Binder variants against a bacterial ABM domain-containing protein

The site on this bacterial ABM domain-containing protein posed a mixed chemical problem. Greasy leucine, valine and methionine side chains lay among charged and polar groups, on a surface made of helix, loop and strand. A binder had to cover the nonpolar parts without leaving the polar ones stripped of water and short of partners.

Target sequence: MILRGTTADFRGVELAFFRLKNDVSEAQLLAFSERVDNMFLANQEGLLARFLLRGNAGHYADVTFATTQTRAEEICQLWLSHVAAKAYLTLLDECSVDMSFWTRIG

The starting design, a helical minibinder of 94 residues: GRAANARALARRLRRNRVRLARAILRQLPGRSYSPELIERVAAEAADIVVREILPRAEHLFPTGDDTEGEYAWVFIQFRRVFLRELRREVRRAA

Computed backbone of the complex, before any changes:
Amino acid sequence: MILRGTTADFRGVELAFFRLKNDVSEAQLLAFSERVDNMFLANQEGLLARFLLRGNAGHYADVTFATTQTRAEEICQLWLSHVAAKAYLTLLDECSVDMSFWTRIG
Amino acid sequence: GRAANARALARRLRRNRVRLARAILRQLPGRSYSPELIERVAAEAADIVVREILPRAEHLFPTGDDTEGEYAWVFIQFRRVFLRELRREVRRAA
Repeated sequence: MILRGTTADFRGVELAFFRLKNDVSEAQLLAFSERVDNMFLANQEGLLARFLLRGNAGHYADVTFATTQTRAEEICQLWLSHVAAKAYLTLLDECSVDMSFWTRIG
Repeated sequence: GRAANARALARRLRRNRVRLARAILRQLPGRSYSPELIERVAAEAADIVVREILPRAEHLFPTGDDTEGEYAWVFIQFRRVFLRELRREVRRAA
């Protein structure tokens, strides 16, 4: 989990909804997610908060709050730059990944 | 190098575009689409990813041989573009 004191200032959000590959456990997802937080996302300027969520029927959400929508989009592209970030992506059922970017208006 | 890996990912995406598009649609509720529409939109979506998205990200690609994380990232972009273009094509044809 990433949670900075300036999280209330967020103007950008990435929402990613997904299922896991059949042989991947939630415990594996959590372990890889912690590596992504510690090794990649903690170093990203303008990332204010990140939460990994469990929904119904094997669905998950990865939600990030950034200073701007453009910054959230840049961070998404920077996932290519880090081995821990790329390893996390291989756990996901790629066909199920529904990713979108948003700007706060209220 | 990075350029060779980007070209390999582009070829992999192009080779698989229709299979991927059908896999994406199987996970979504609702409408069936003609095979011809799926094929056309999948080709367009792959082309957009390869020509517009990959060049902007190429500098981040690794020089090594393991590209599965990168392919996962590329496929996520393809899904967004495919569904966007499919919705546009359906609206235009209405």

Nothing was measured in a laboratory: the structures were predicted, and each effect was judged from the model's rating of the interface.

In the starting design, the binder's third helix supplied most of the contacting residues, reaching from the target's helical patch around Leu80 to its strand at Asp98 and Met99. The second helix lay against target Gln77 and Leu80, and the first met the target around Cys95. A script chose the mutations, all in the binder, and applied each set to the best design so far.

The first design carried p.Glu70Trp, in the third helix, and ranked far lower than the start. Binder Glu70 had rested against target Leu80 and formed a salt bridge with target Lys86. With tryptophan there, the model could not place the binder reliably. Losing the charge pair or crowding the site with a large ring could each have been responsible.

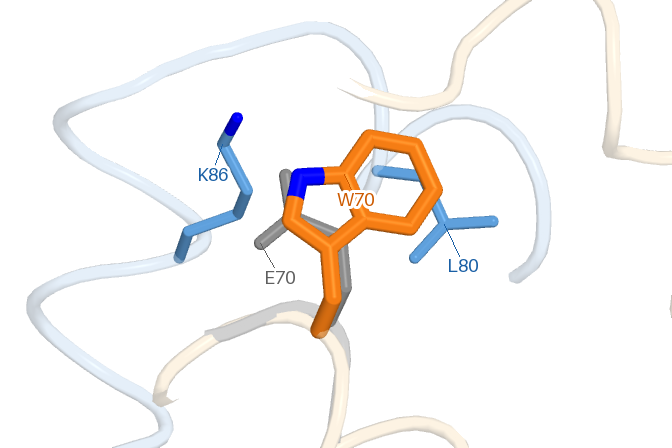
The p.Glu70Trp mutation beside target Leu80 and Lys86, with the old side chain in gray, the new one in orange and target residues in blue. Here and below, any dashes link polar atoms that lie close in one sampled model; the text goes by what most predictions agree on, which may be fewer bonds.

Further along that helix, p.Arg79Pro was predicted to be severely damaging. Binder Arg79 had hydrogen bonded to the backbone of target Cys95 and Val97, lain against Val97 and Asp98, and paired its charge with Asp98. No dependable arrangement of the complex emerged for the mutant. Proline can donate no hydrogen bonds and tends to disrupt helices, so both contacts and local structure may have suffered.

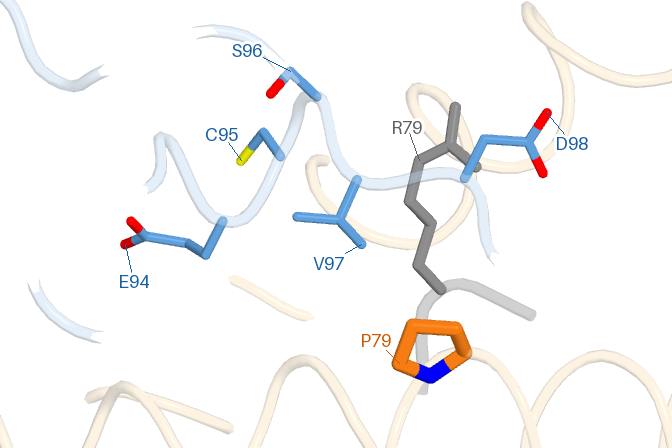
The p.Arg79Pro mutation with the target segment from Glu94 to Asp98.

The combination p.Pro62Tyr/p.Glu68Tyr/p.Arg79Phe was far less likely to bind, by the model. Binder Pro62, in a loop, and Glu68, in the third helix, had only grazed target Lys86 and Thr90, respectively. The mutant's placement was too uncertain to read new contacts. Phenylalanine's inability to replace arginine's polar bonds was a plausible cause, although the tyrosines could not be cleared.

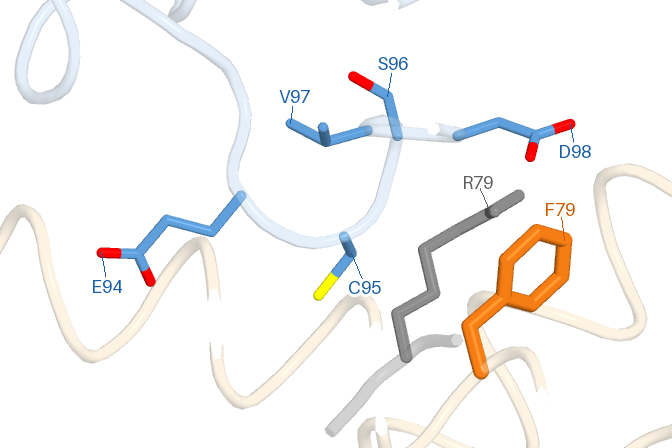
The p.Arg79Phe mutation near target Cys95, Val97 and Asp98.

In the second helix, p.Ala57Val was predicted to be advantageous, and this became the best design so far. The binder's alanine had touched target Gln77, whereas valine reached Leu80 as well. Its extra methyl groups probably covered more of that leucine's nonpolar surface.

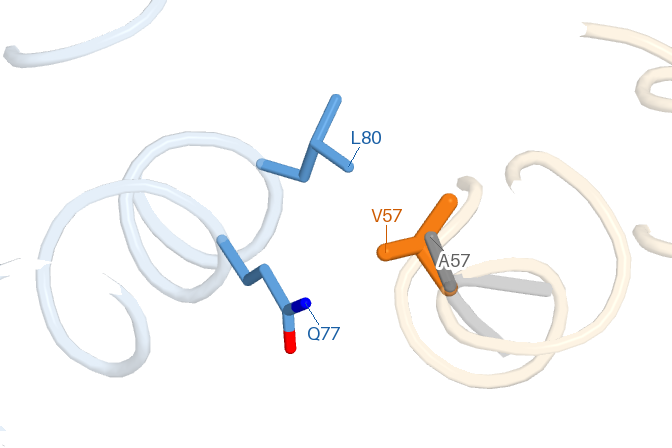
The p.Ala57Val mutation with target Gln77 and Leu80.

Adding p.Phe75Val, in the third helix, gave a design that ranked far higher, and it was carried forward with Val57. Phenylalanine had leaned on target Glu94 and Cys95, while valine kept only Glu94. In the binder's first helix, Ala23 came into contact with target Cys95 as Gln27 lost it. The smaller side chain may have let the helices settle better around this cysteine, but the contacts alone did not explain so large a gain.

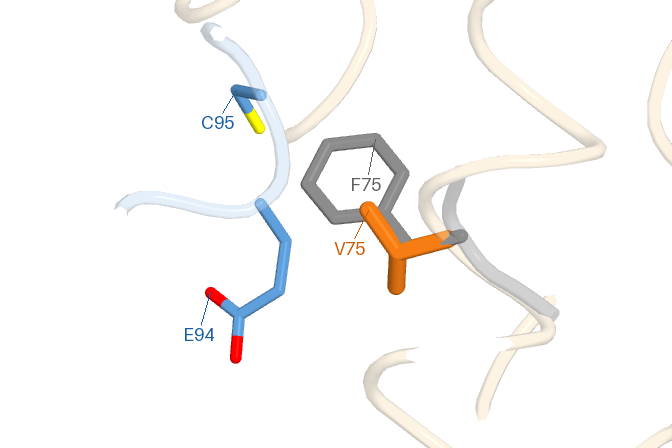
The p.Phe75Val mutation with target Glu94 and Cys95.

At the neighbouring position, p.Ile76Lys was predicted to destabilize the complex greatly. Binder Ile76 had nestled against target Glu94, Val97 and Met99, and lysine retained Val97 and Met99. Binder Ala72 also lost target Glu94, while binder Arg80 lost its hydrogen bond to the target's Met99 backbone and its contact with Phe101. The likely cost was placing a charged group among nonpolar side chains, which offer little in exchange for the water it must shed.

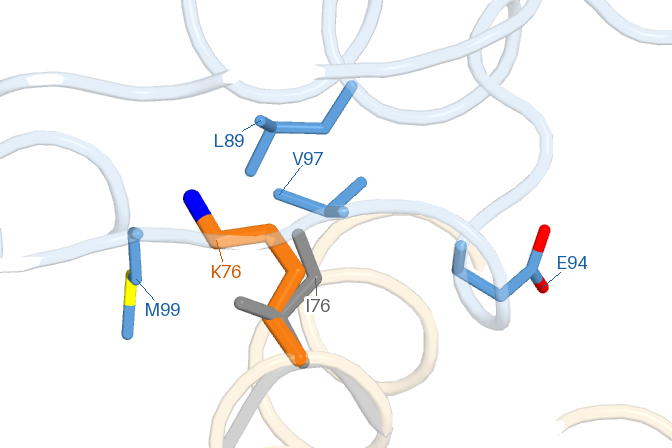
The p.Ile76Lys mutation among target Leu89, Glu94, Val97 and Met99.

The design with p.Ile24Leu, in the first helix, ranked lower. Both isomers touched target Cys95, but with leucine the adjacent binder Ala23 no longer did. Since the two side chains are similarly hydrophobic, the difference presumably lay in how their shapes fitted.

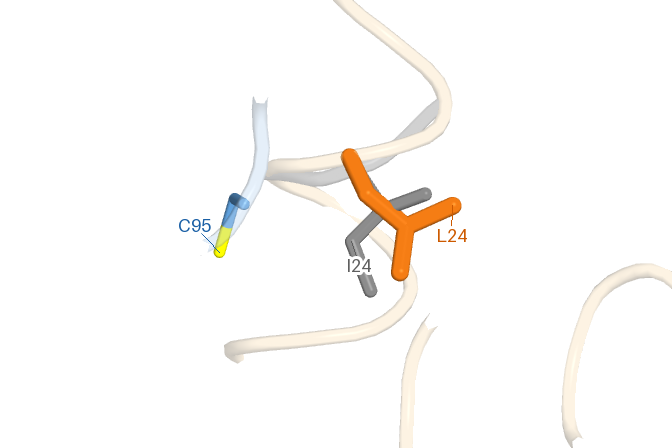
The p.Ile24Leu mutation beside target Cys95.

Together, p.Gln27Arg/p.Arg79Gln/p.Arg80Pro were predicted to be damaging. At binder position 27, arginine stayed against target Ser96 but lacked glutamine's hydrogen bond to Asp93. Binder Gln79 kept only the bond to the target's Val97 backbone, and Pro80 gave up Arg80's hold on target Met99 and Phe101. Binder Ile24 and Ala72 also parted from target Cys95 and Glu94, respectively. The losses clustered on the third helix, though no single mutation could be blamed.

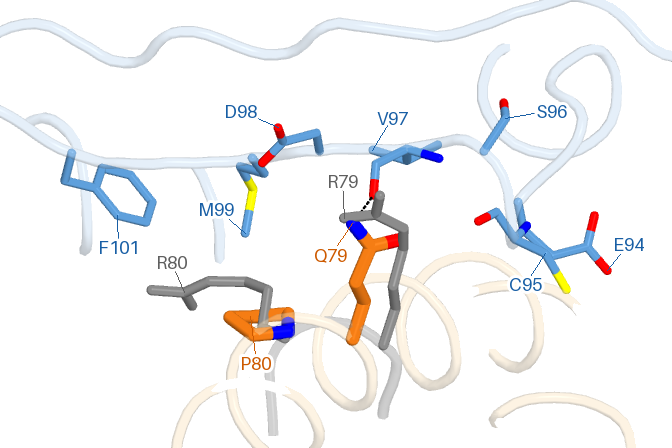
The p.Arg79Gln/p.Arg80Pro mutations with target Glu94 through Met99 and Phe101.

A charge reversal, p.Arg79Glu, left the binder less likely to bind, by the model. Glutamate still touched target Cys95 and Val97 and bonded to the Val97 backbone, but the Cys95 hydrogen bond and the contacts with Ser96 and Asp98 disappeared. A carboxylate cannot donate to backbone carbonyls, and it was probably also repelled by target Asp98.

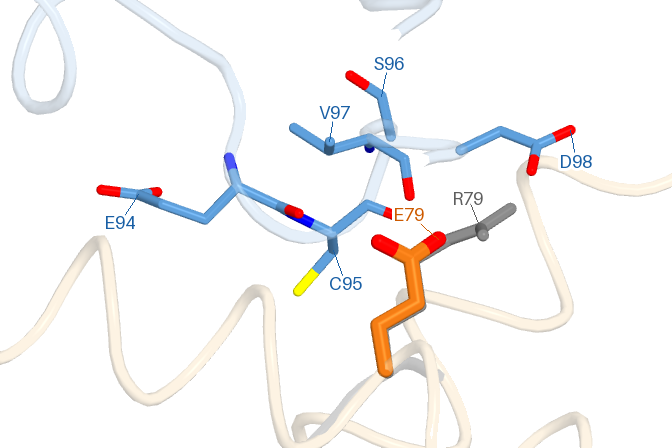
The p.Arg79Glu mutation near target Cys95, Val97 and Asp98.

At the same position, p.Arg79Lys was predicted to be tolerated, ranking about level with the best design so far, which kept its arginine. Lysine hydrogen bonded to the backbone of target Cys95, Ser96 and Val97 and lay against Cys95 and Val97, with no salt bridge to Asp98. This suggested that a positively charged donor for the backbone mattered more than that particular ion pair.

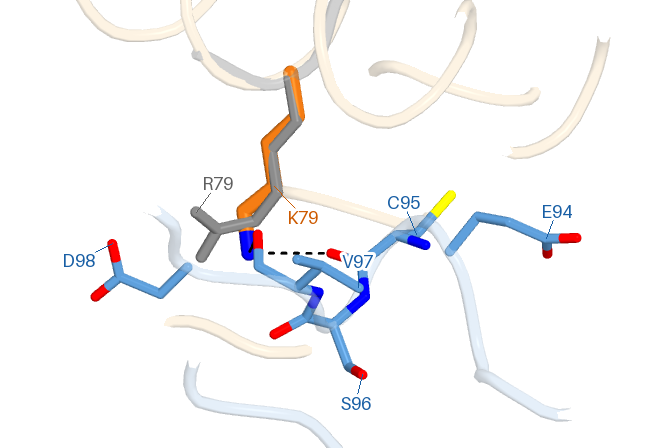
The p.Arg79Lys mutation with target Cys95, Ser96, Val97 and Asp98.

With p.Ile24Phe/p.His59Arg/p.Arg79Lys, the ranking hardly moved, and the set was not kept. Binder Phe24 touched target Cys95 as isoleucine had, and position 59, in the second helix, made no consistent target contact before or after. Binder Lys79 preserved the bonds to the target's Cys95 and Val97 backbone. Binder Gln27 lost its bond to target Asp93, and binder Ala72 lost target Glu94. That phenylalanine was accommodated, at least in this company, argued against bulk alone as leucine's problem at position 24.

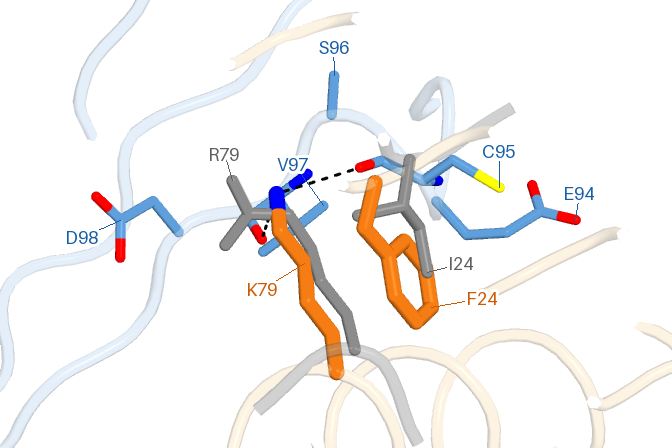
The p.Ile24Phe/p.Arg79Lys mutations with the target segment from Glu94 to Asp98.

The mutation p.Val57Gly was predicted to destabilize the complex. Glycine scarcely reached target Gln77 and Leu80, against which valine had packed. The backbone of binder Arg56 gained a hydrogen bond to target Gln77, but binder Arg80 lost its bond to target Met99 and its contact with Phe101. Valine had now outranked both alanine and glycine, consistent with a space that benefited from nonpolar filling. Glycine may also have loosened the helix.

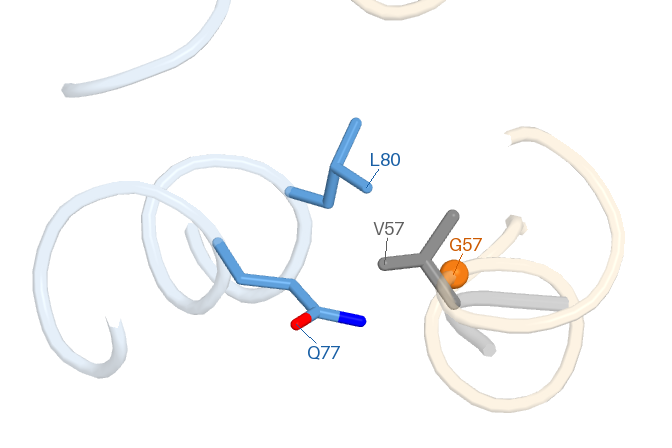
The p.Val57Gly mutation with target Gln77 and Leu80.

In the third helix, p.Trp73Arg ranked lower. Tryptophan had hydrogen bonded to the backbone of target Cys76 while covering Gln77, Leu80 and Leu89. Arginine kept that bond and touched target Cys76 and Leu80, but lost Gln77 and Leu89. Binder Val57 also lost target Gln77, and binder Arg80 its bond to target Met99 and contact with Phe101. The hydrogen bond apparently could not stand in for the broad nonpolar face of the indole.

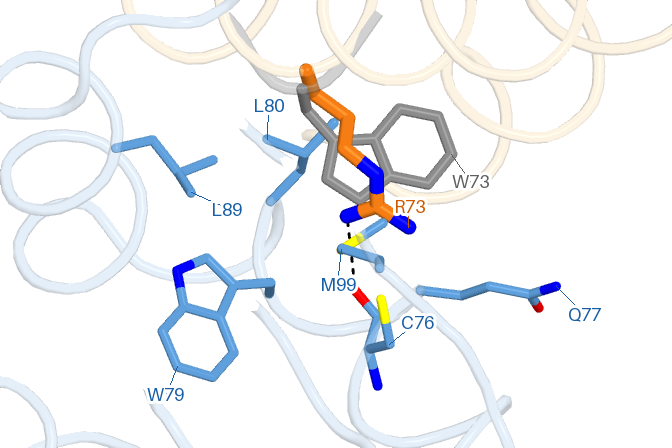
The p.Trp73Arg mutation among target Cys76, Gln77, Leu80 and Leu89.

Shortening a first-helix side chain with p.Gln27Asn was predicted to be neutral, and glutamine stayed. It had bonded to target Asp93 and rested on Ser96, whereas asparagine only brushed target Arg19, Asp93, Cys95 and Ser96. Glutamine's hydrogen bond therefore seemed to contribute little, perhaps because water could serve the aspartate equally well.

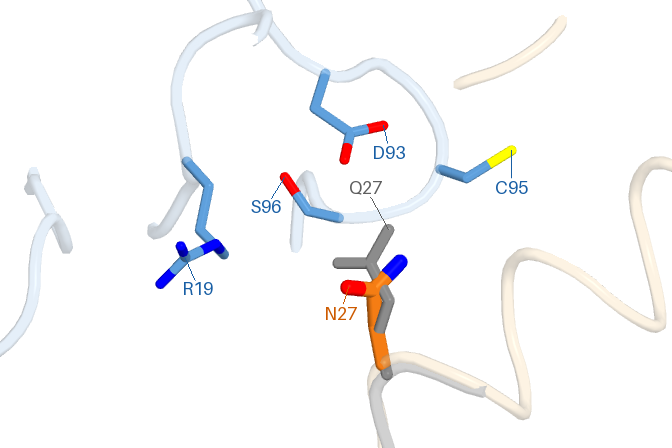
The p.Gln27Asn mutation with target Arg19, Asp93, Cys95 and Ser96.

The set p.Leu20Thr/p.Thr67Ala/p.Ala72Val was predicted to be tolerated, with no clear gain, and was not carried forward. Binder position 20, in the first helix, remained at the fringe of target Cys95, and loop position 67 had no lasting contact with the target in either form. Binder Val72 met target Leu89 and Glu94 just as alanine had, and binder Leu60 picked up target Gln77. The largely unchanged contacts matched the level ranking.

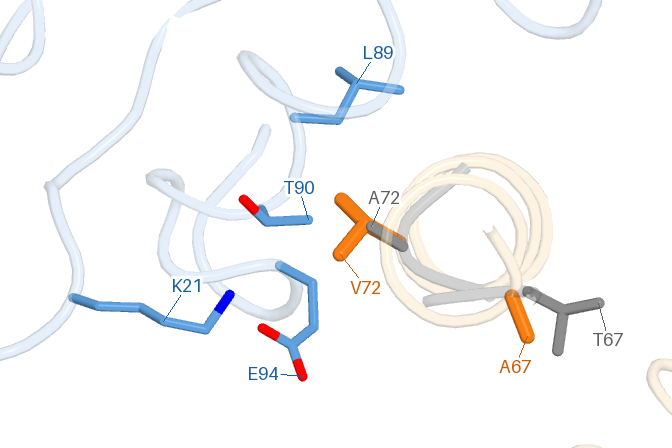
The p.Thr67Ala/p.Ala72Val mutations with target Lys21, Leu89, Thr90 and Glu94.

The design carrying p.Leu20Met/p.Gln27Arg/p.Gly69Ala was more likely to bind, by the model, and became the best design so far. Binder Met20, like leucine, only skimmed target Cys95. Binder Arg27 replaced the neutral hydrogen bond to target Asp93 with a salt bridge and lay along Asp93, Cys95 and Ser96. In the third helix, Ala69 rested on target Lys86, which glycine had hardly reached, while binder Glu70 and Ala72 stopped packing against target Lys86 and Leu89, respectively. The new ion pair and alanine's greater helix propensity were both plausible contributors. Neither was isolated, and Arg27 had earlier appeared without this salt bridge in a design that ranked lower.

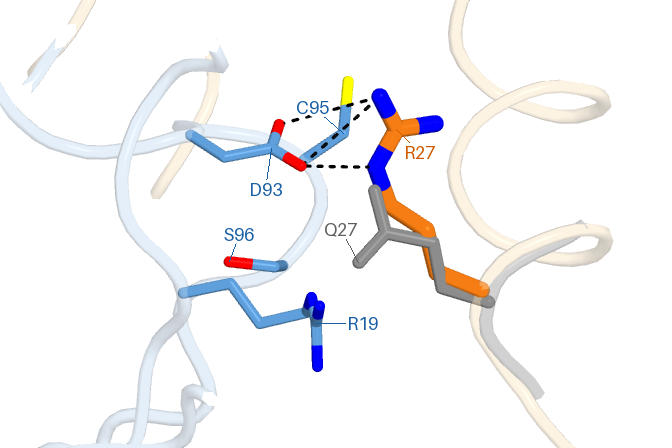
The p.Gln27Arg mutation with target Arg19, Asp93, Cys95 and Ser96.

On that background, p.Arg27Val/p.Ala72Gln/p.Arg79Tyr was predicted to be highly damaging. Binder Val27 lost the salt bridge to target Asp93 and only grazed Cys95, and binder position 72 switched from target Glu94 to Thr90. Binder Tyr79 leaned on target Glu94 and Cys95, without arginine's backbone bonds or its pairing with Asp98. Binder Trp73 gained packing against target Cys76, but binder Ile24 and Ile76 lost target Cys95 and Glu94, respectively. Removing both arginines from this acidic stretch was a likely cause, though the mutations' shares could not be separated.

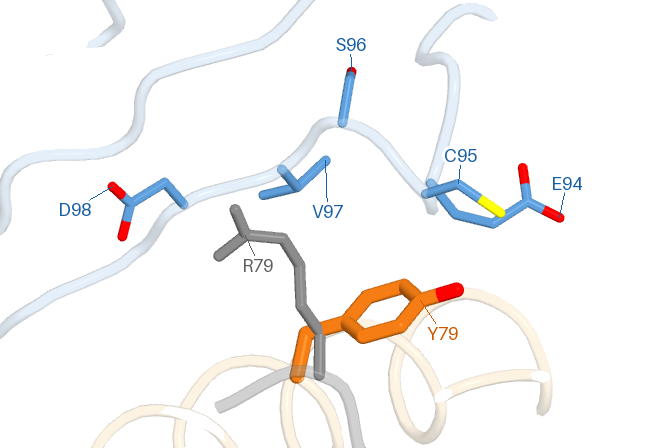
The p.Arg79Tyr mutation with the target segment from Glu94 to Asp98.

The best design overall carried p.Leu20Met/p.Gln27Arg/p.Ala57Val/p.Gly69Ala/p.Phe75Val. It ranked far higher than the start, and its interface was predicted with confidence.

Its sequence: GRAANARALARRLRRNRVRMARAILRRLPGRSYSPELIERVAAEAADIVVREILPRVEHLFPTGDDTEAEYAWVVIQFRRVFLRELRREVRRAA

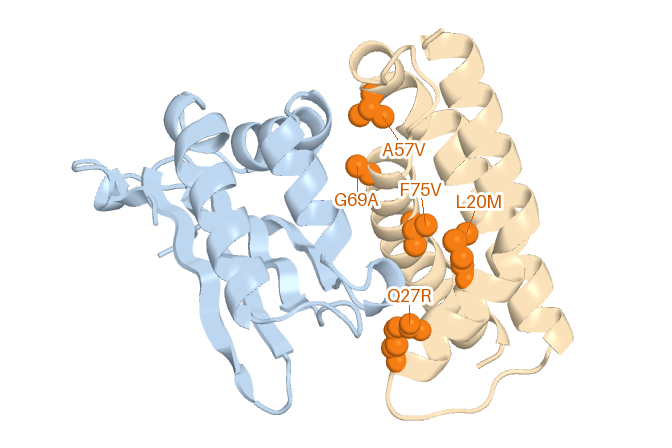
The whole final complex, with the target in pale blue, the binder in pale orange and the side chains that differ from the start as orange spheres.

Against the target's helical patch of Gln77, Leu80 and Leu89, the predictions favored nonpolar cover from binder Trp73 and Val57, with Leu60 and Phe61 alongside and Glu70 paired with target Lys86. Against the stretch from target Asp93 to Met99, they favored arginine or lysine at binder position 79 to bond with the backbone, hydrophobic isoleucine at 76 over target Val97 and Met99, and compact valine in place of phenylalanine at 75. In the binder's first helix, isoleucine at 24 suited target Cys95, and arginine at 27, paired with target Asp93, was favored as part of a set with binder Met20 and Ala69.

The predictions argued against tryptophan at binder position 70, lysine at 76, arginine at 73, glycine at 57, leucine at 24, and proline or a negative charge at 79. Designs with glutamine or an aromatic ring at 79 also ranked lower, though always alongside other mutations. Overall, the model preferred a binder that laid well-fitted nonpolar side chains over the target's leucines, valine and methionine, and offered positively charged hydrogen bond donors to its acidic stretch and the backbone there.